# Mutational analysis of a minibinder against the general stress protein CsbD

The target is the bacterial general stress protein CsbD.

Target sequence: MSNESKRAEGAAEELGGKIKKGIGQLIGNEQMEAEGAAKELKGEAKQEAAKAAERVKGAIEEATGAIKNRVGHLIDNEQMQAEGRARELKGEARQKANE

Starting minibinder sequence: DKEKEKIIEELKENLEENIEILEIVVEELKKAPGNPGLRAELLVEFRELVKLIFFIIRVIKIVKAQ

Here is the predicted structure of the unmutated complex.
Amino acid sequence: MSNESKRAEGAAEELGGKIKKGIGQLIGNEQMEAEGAAKELKGEAKQEAAKAAERVKGAIEEATGAIKNRVGHLIDNEQMQAEGRARELKGEARQKANE
Amino acid sequence: DKEKEKIIEELKENLEENIEILEIVVEELKKAPGNPGLRAELLVEFRELVKLIFFIIRVIKIVKAQ
């Protein structure tokens, strides 16, 4: 298990504790969406299970890429801009290919 | 099973990338006290990153529980 994976989980837990009270309503909406996404990932619609899993992973990938691209523009980081846009397009394509 | 582990692994990779982006945003916020427009935009992205990070964490927990 990599130090990066443990660092990521530890940082996420710390962020959750600090922000939990400050963004409660935002977390509530995200929880409902996460439950829906997790059910799709677990294959609740069995004949479409693989496509649903790809759509959820694609949506996360698209959102990650969009944020990375925007942050890259804000800080004038061309590598982040390119990587973010590529990730965003990949996530979008992944979703469209699995409609 | 193998498909469940693959899904969790991919989600953890996405989570790690978002935390790395968040760290970058935090460092840039420390550097931009004299640029209120840039600070405002970075805070928007900070909030979006927190939302996405929480979303991914919840998805991972739900998948693991089932």
């Amino acid at each position: 298990m990599s130090n990066e994976s443990k660092r990521a989980e530890g940082a996420a837990e710390e962020l959750g504790g600090k922000i939990k009270k400050g963004i409660g309503q935002l977390i509530g909406n995200e929880q409902m969406e996460a439950e829906g996404a997790a059910k799709e990932l677990k294959g609740e619609a069995k004949q479409e299970a693989a496509k649903a899993a790809e759509r959820v992973k694609g949506a996360i990938e698209e959102a990650t890429g969009a944020i990375k691209n925007r942050v890259g523009h804000l800080i004038d980081n061309e590598q982040m801009q390119a990587e973010g846009r590529a990730r965003e397009l990949k996530g979008e394509a992944r979703q469209k290919a699995n409609e | 099973d193998k498909e469940k582990e693959k899904i969790i692994e991919e989600l953890k990779e996405n989570l790690e990338e978002n935390i790395e982006i968040l760290e970058i945003v935090v460092e840039e916020l420390k550097k931009a006290p004299g640029n209120p427009g840039l600070r405002a935009e970075l805070l928007v992205e900070f909030r979006e990153l927190v939302k996405l990070i929480f979303f991914i964490i919840r998805v991972i927990k739900i998948v693991k529980a089932q």

Nothing here has been measured in an assay; all structures and effects on binding are computed predictions.

## 1. V25I

V25I is predicted to be an essentially neutral change. Val25, in the binder's first helix, rests against target Val71, and isoleucine keeps that hydrophobic partner. The binder shifts, losing contacts with target Ile67 and Leu26 elsewhere, and the added methyl group reaches no new residue. The starting design remains the parent sequence, the one on which further mutations are made.

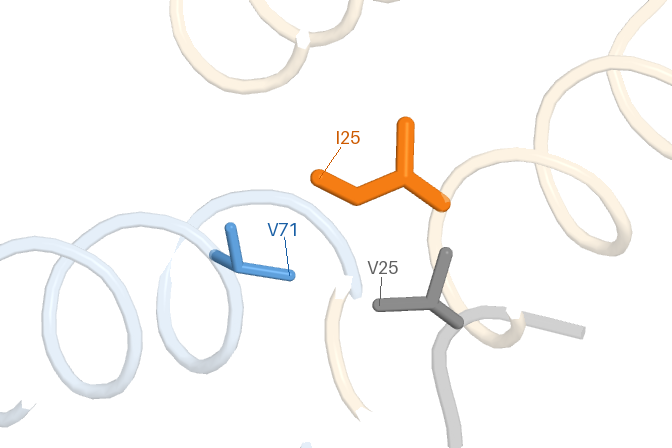
V25I beside target Val71, with the old side chain in gray, the new one in orange and the target in blue. Dashes in these pictures mark polar contacts in a single prediction; some don't hold up in repeat predictions, and the text doesn't count them.

## 2. L49K and V63F

The L49K, V63F variant is predicted to engage the target far less strongly than the parent sequence, and is discarded. In the binder's second helix, lysine replaces leucine against target Ile67, while position 63 moves from target Ala38 to Leu41 as the pose shifts. Placing a charge against a hydrophobic side chain is a plausible cost, although the effects of the two mutations cannot be separated.

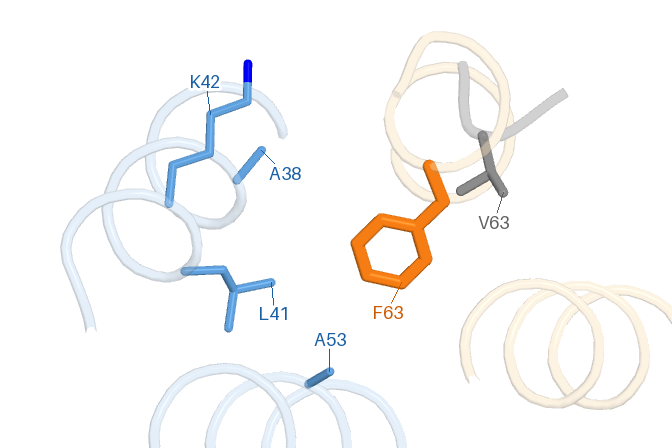
V63F with target Ala38, Leu41, Lys42 and Ala53.

## 3. L52S and V59F

When L52S and V59F are applied, predicted binding stays about the same, and neither is kept. Leu52, in the binder's second helix, covers target Ala63 and Thr64, whereas serine only grazes Thr64. Further along that helix, phenylalanine trades the valine's contacts with target Ala34 and Ala38 for the larger Leu41 and Val56. A loss at one site may offset a gain at the other, or both may matter little.

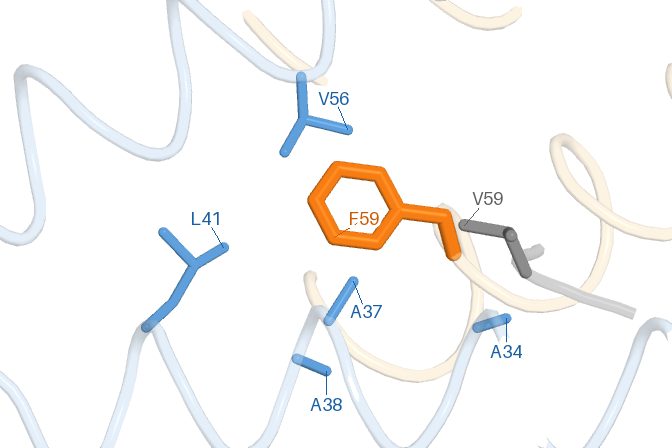
V59F among target Ala34, Ala37, Ala38, Leu41 and Val56.

## 4. F55R

F55R is probably neutral, according to the prediction. Phe55, in the binder's second helix, lies against target Glu33, Ala34 and Ile60, while arginine finds no lasting partner. The binder settles differently, moving its Val59 from target Ala34 to Val56. The aromatic ring thus appears dispensable despite its contacts, but replacing it offers no advantage and the parent sequence stands.

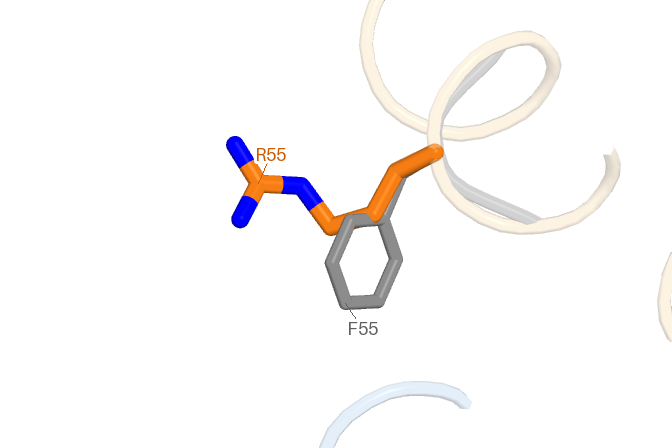
F55R, with the old binder superimposed on the new pose and no target residue near enough to draw.

## 5. E45Q

The E45Q variant is expected to engage the target about as strongly as the parent sequence, and is not retained. Glu45, in the binder's second helix, contacts target Arg70 and Val71 and forms a salt bridge with the arginine. Glutamine, similar in shape but uncharged, preserves the packing without the bridge. This ion pair seems to contribute little, as is common when water competes for the charges.

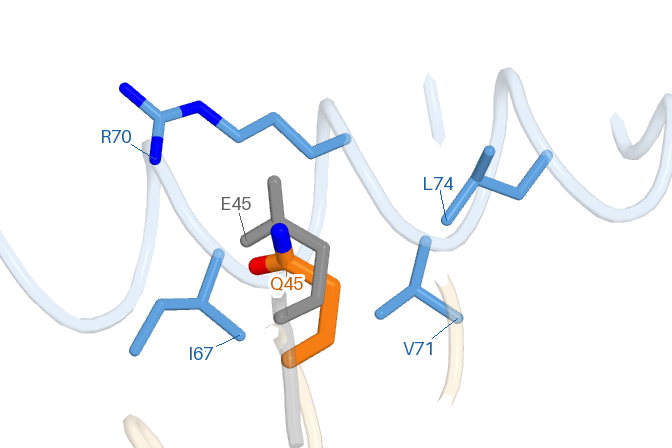
E45Q with target Ile67, Arg70, Val71 and Leu74.

## 6. L49F

When L49F is applied, binding is predicted to weaken, so leucine stays. At this position in the binder's second helix, both side chains meet target Ile67. With the ring present, however, the pose shifts, and among other changes binder Glu17 loses its packing against target Thr64. Since phenylalanine is also hydrophobic, the likely inference is that the site is sensitive to size and shape.

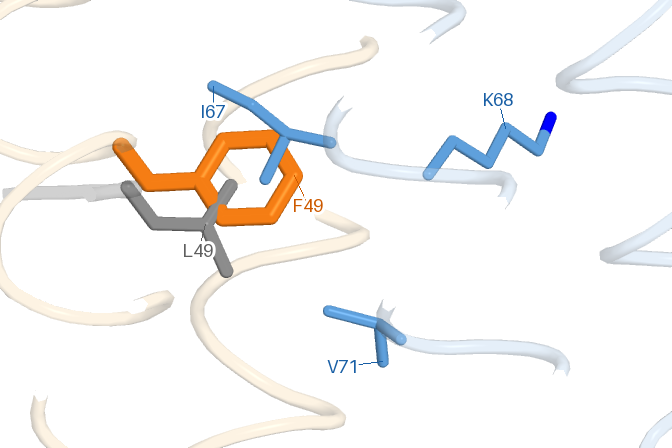
L49F beside target Ile67, Lys68 and Val71.

## 7. L52A and I56V

Together, L52A and I56V are modelled as a roughly neutral change, and are not carried forward. Both shorten side chains in the binder's second helix: position 52 lets go of target Ala63 and Thor64, and position 56 now only brushes target Ile60. Meanwhile, binder Asn14 gains a hydrogen bond to target Thr64 and binder Ile21 reaches target Val71. These first-helix contacts may compensate for the lost packing.

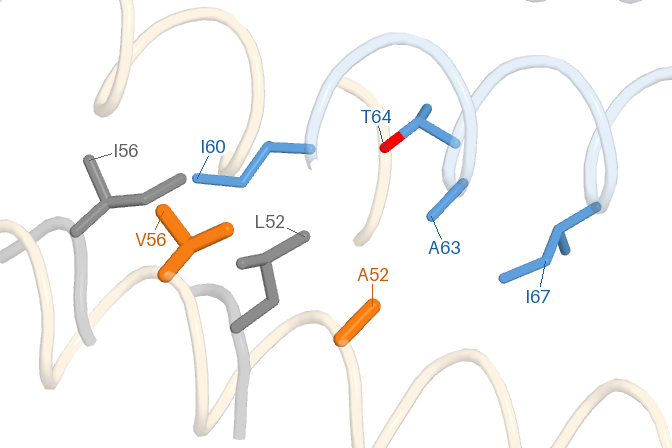
L52A and I56V with target Ile60, Ala63, Thr64 and Ile67.

## 8. L52F

The L52F variant is predicted to bind about as strongly as the parent sequence, which is therefore unchanged. The ring keeps the leucine's contacts with target Ala63 and Thr64 and extends to Ile60 and Ile67. Binder Asn14 gains hydrogen bonds to target Thr64 and Arg87, but packing is lost elsewhere, including that of binder Glu48 against target Ile67. A broader footprint at one position need not improve the interface as a whole.

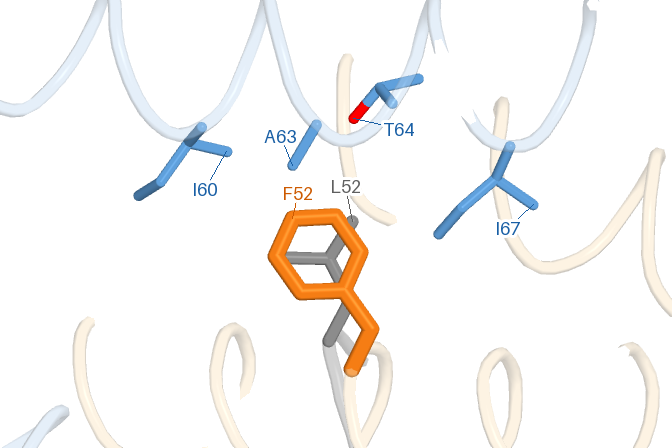
L52F against target Ile60, Ala63, Thr64 and Ile67.

## 9. L49Y and L52E

When L49Y and L52E are applied, binding is expected to weaken greatly, and both are rejected. In the parent sequence, these second-helix leucines cover target Ile67, Ala63 and Thr64. The variant cannot be placed reliably on the target, so its contacts are unknown. A bulky polar ring and a carboxylate probably suit this largely nonpolar patch poorly. That reading agrees with L49F, but it does not establish either mutation's share of the loss.

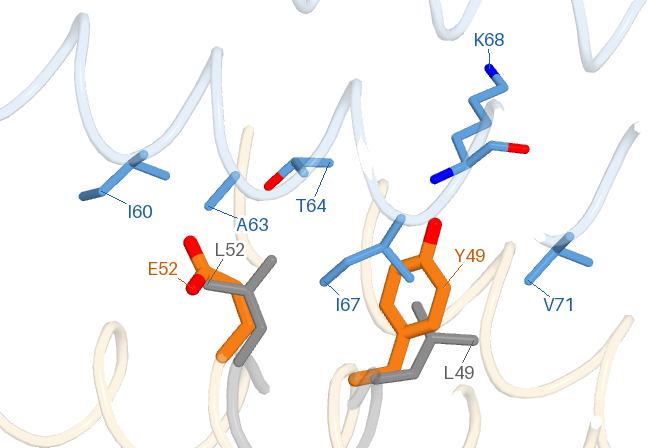
L49Y and L52E with target Ile60, Ala63, Thr64, Ile67, Lys68 and Val71.

## 10. E45A and Q66E

E45A with Q66E is computed to be close to neutral, and neither is adopted. In the binder's second helix, Ala45 gives up the salt bridge to target Arg70 and scarcely reaches Val71. At the binder's C-terminal end, Glu66 forms a salt bridge with target Lys42 in place of a backbone hydrogen bond. One ion pair may substitute for the other, although E45Q already suggests that the bridge to Arg70 is expendable.

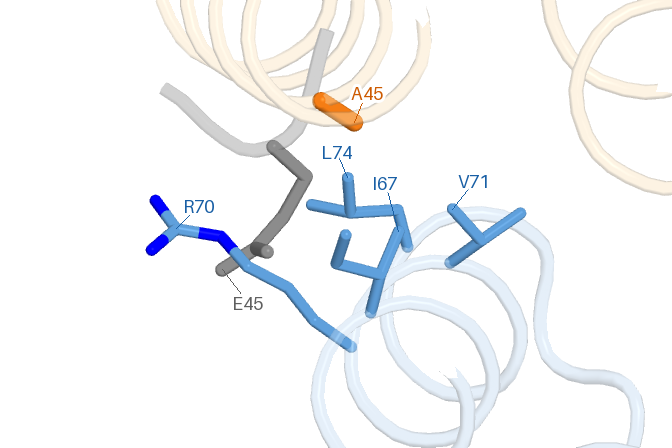
E45A near target Ile67, Arg70, Val71 and Leu74.

## 11. N14I

The N14I variant is predicted to engage the target more strongly than the parent sequence. Asn14, in the binder's first helix, touches only target Ile60, whereas isoleucine spans target Lys57, Ile60, Glu61 and Thr64. A branched hydrocarbon probably fits the nonpolar parts of these helical turns better, and avoids the cost of stripping water from an amide. The gain comes despite lost contacts with target Leu41 and Ala38 elsewhere. N14I enters the parent sequence.

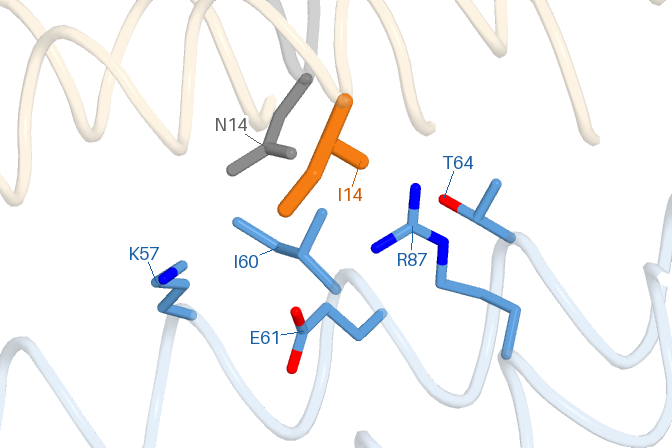
N14I with target Lys57, Ile60, Glu61, Thr64 and Arg87.

## 12. E17F

When E17F is applied to the new parent sequence, predicted binding weakens sharply. Glu17, in the binder's first helix, lies against target Thr64 and forms salt bridges with target Lys68 and Arg87. Phenylalanine leans on Arg87 but supplies neither bridge, and in the shifted pose binder Ile14 separates from target Thr64. Either the missing charge or the added bulk could be responsible. The mutation is dropped.

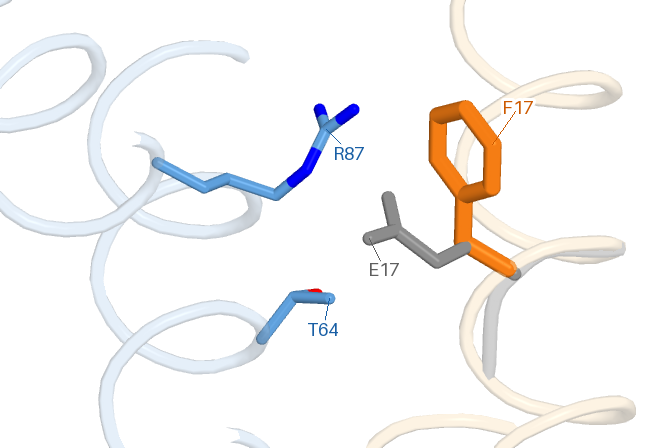
E17F with target Thr64 and Arg87, the old binder overlaid on the new pose.

## 13. E17G

E17G is predicted to give a far weaker binder, so glutamate is retained. Glycine makes no stable contact with the target, the bridges to target Lys68 and Arg87 disappear, and binder Ile14 again loses target Thor64. Glycine may also destabilize the first helix. Because a large and a minimal replacement both fare so badly, the simplest inference is that the glutamate's pairing with these basic residues matters.

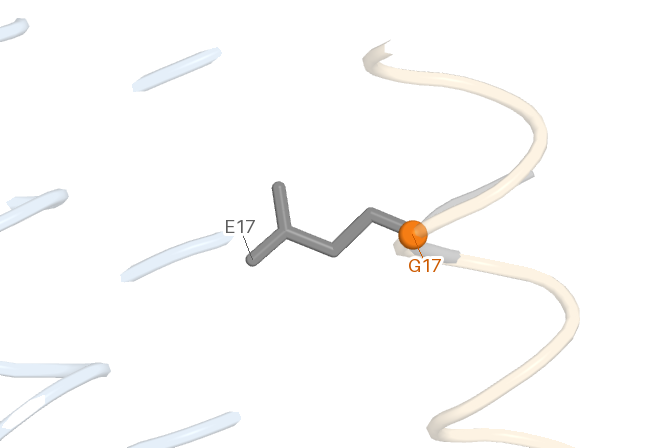
E17G, with the old binder aligned to the new pose and no target residue within drawing range.

## 14. R39W

The R39W variant is expected to bind about as strongly as the parent sequence, and is set aside. Position 39 lies early in the binder's second helix, where neither arginine nor tryptophan makes a persistent contact with the target. The pose shifts, but a large hydrophobic side chain presumably has little to offer without a surface to rest on.

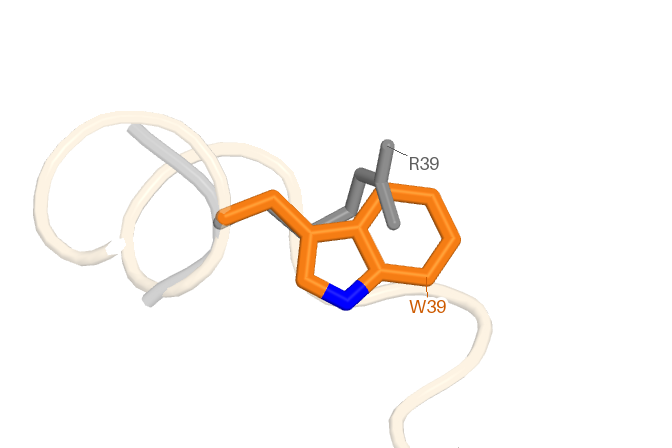
R39W, with the old binder superimposed on the new pose and no target residue close enough to show.

## 15. I14V

When I14V is applied, modelled binding persists essentially unchanged. In the binder's first helix, valine keeps the contacts with target Ile60 and Thr64 but no longer reaches Lys57 or Glu61. This suggests that the benefit over asparagine comes mainly from a branched hydrophobic group against Ile60 and Thr64, with the longer reach adding little. The parent sequence keeps isoleucine.

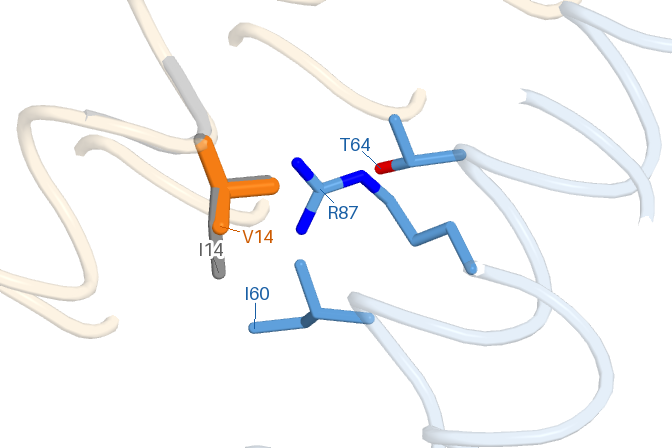
I14V with target Ile60, Thr64 and Arg87, the old binder overlaid on the new pose.

## 16. L11S

L11S is predicted to give a weaker binder and is not kept. Leu11, in the binder's first helix, rests against target Lys57, whose long hydrocarbon stem can serve as a packing surface. Serine loses this contact and the pose shifts. The cost may reflect the missing packing, serine's lower preference for helices, or both.

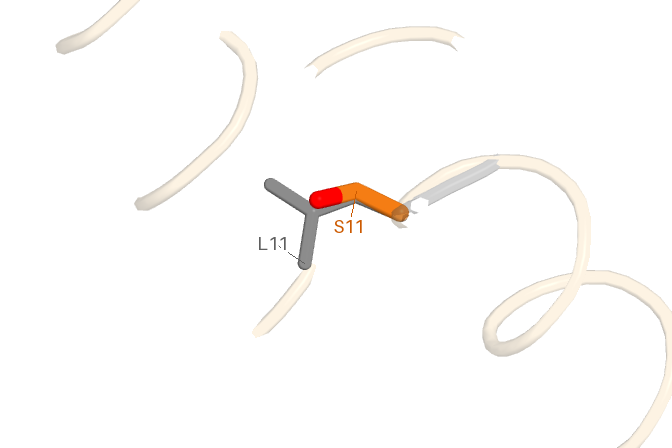
L11S, with the old binder aligned to the new pose and no target residue near enough to appear.

## 17. I7Y and V59I

The I7Y, V59I variant is predicted to engage the target more strongly than the parent sequence. In the binder's first helix, Ile7 touches only target Ala53; tyrosine keeps that contact, forms a hydrogen bond to the Ala53 backbone and also lies against target Lys57. In the second helix, isoleucine turns a glancing contact with target Val56 into full packing. In the shifted pose, both plausibly secure the same stretch of target helix, though neither can be credited alone. Both enter the parent sequence.

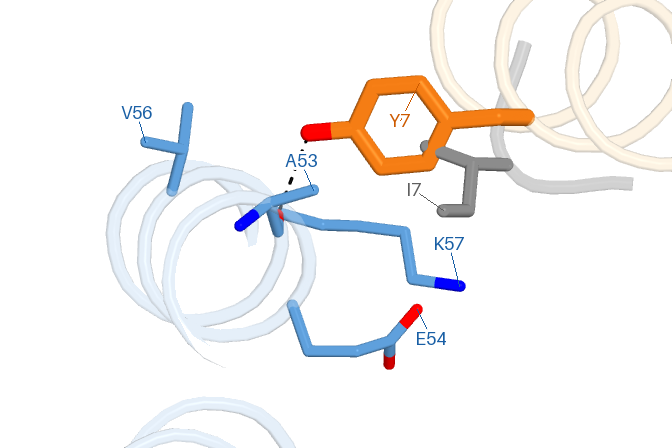
I7Y with target Ala53, Glu54, Val56 and Lys57.

## 18. Y7W and E41L

When Y7W and E41L are applied, binding is expected to hold about steady, and neither is adopted. In the binder's first helix, tryptophan preserves the packing and backbone hydrogen bond with target Ala53 but exchanges Lys57 for Val56, which binder Ile59 no longer touches. In the second helix, leucine meets target Leu74 just as glutamate does. New contacts with target Ile23, Leu26 and Glu30 elsewhere bring no evident net benefit.

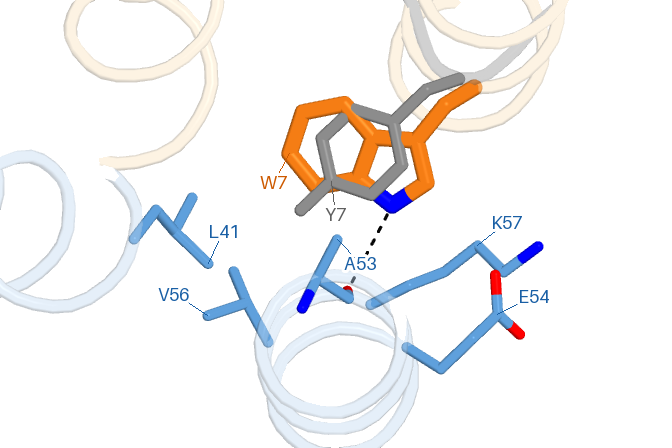
Y7W with target Leu41, Ala53, Glu54, Val56 and Lys57, the old binder overlaid on the new pose.

## 19. I59L

I59L is, by prediction, probably a neutral change. Ile59, in the binder's second helix, sits against target Val56, whereas leucine only skims Val56 and Ile60. The shifted pose brings binder Val50 onto target Ile19 but also puts binder Glu10 near the like-charged target Glu54. These effects may cancel, or the exact branching at position 59 may matter little. Isoleucine is retained.

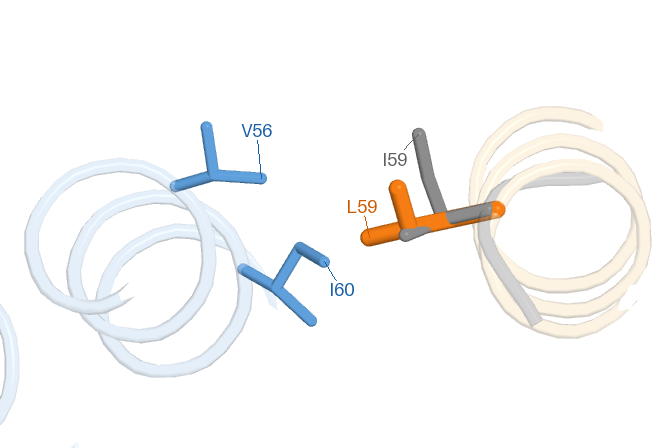
I59L with target Val56 and Ile60, the old binder superimposed on the new pose.

## The resulting design and what the target favors

The best design carries I7Y, N14I and V59I. It is predicted to bind far better than the starting design, and its interface is modelled with confidence.

Final sequence: DKEKEKYIEELKEILEENIEILEIVVEELKKAPGNPGLRAELLVEFRELVKLIFFIIRIIKIVKAQ

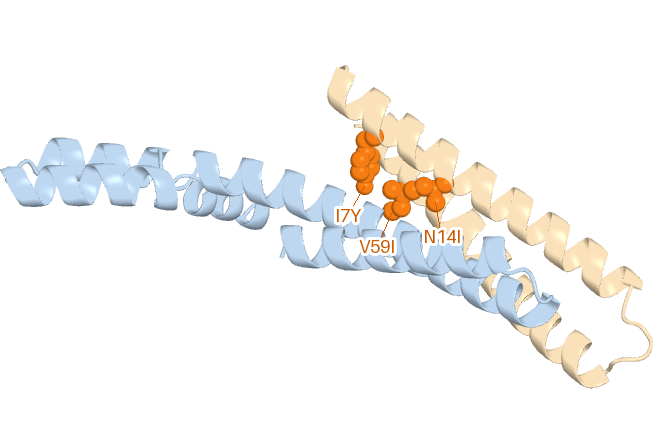
The whole final complex, with the target in pale blue, the binder in pale orange and the side chains that differ from the start as orange spheres.

The predictions favor a binder whose two helices cover the target's helical face from Ala53 to Ile75. On the binder's first helix, they favor glutamate at position 17, paired with target Lys68 and Arg87; isoleucine or valine at 14, against target Ile60 and Thr64; and leucine over serine at 11. On the second helix, they favor leucine at 49, against target Ile67. An aromatic hydrogen-bond donor at binder position 7, reaching the backbone of target Ala53, is favored in combination with an aliphatic residue at 59 near target Val56.

The predictions are more permissive at binder positions 25, 39, 41, 45, 55 and 56, and position 52 accepts uncharged residues of very different sizes, although several of these observations come from paired mutations. They disfavor removing the carboxylate at binder position 17 and placing an aromatic ring at 49. Charges at 49 or 52, facing the nonpolar patch around target Ala63 and Ile67, also appear best avoided, with the caveat that each is examined only alongside a second mutation.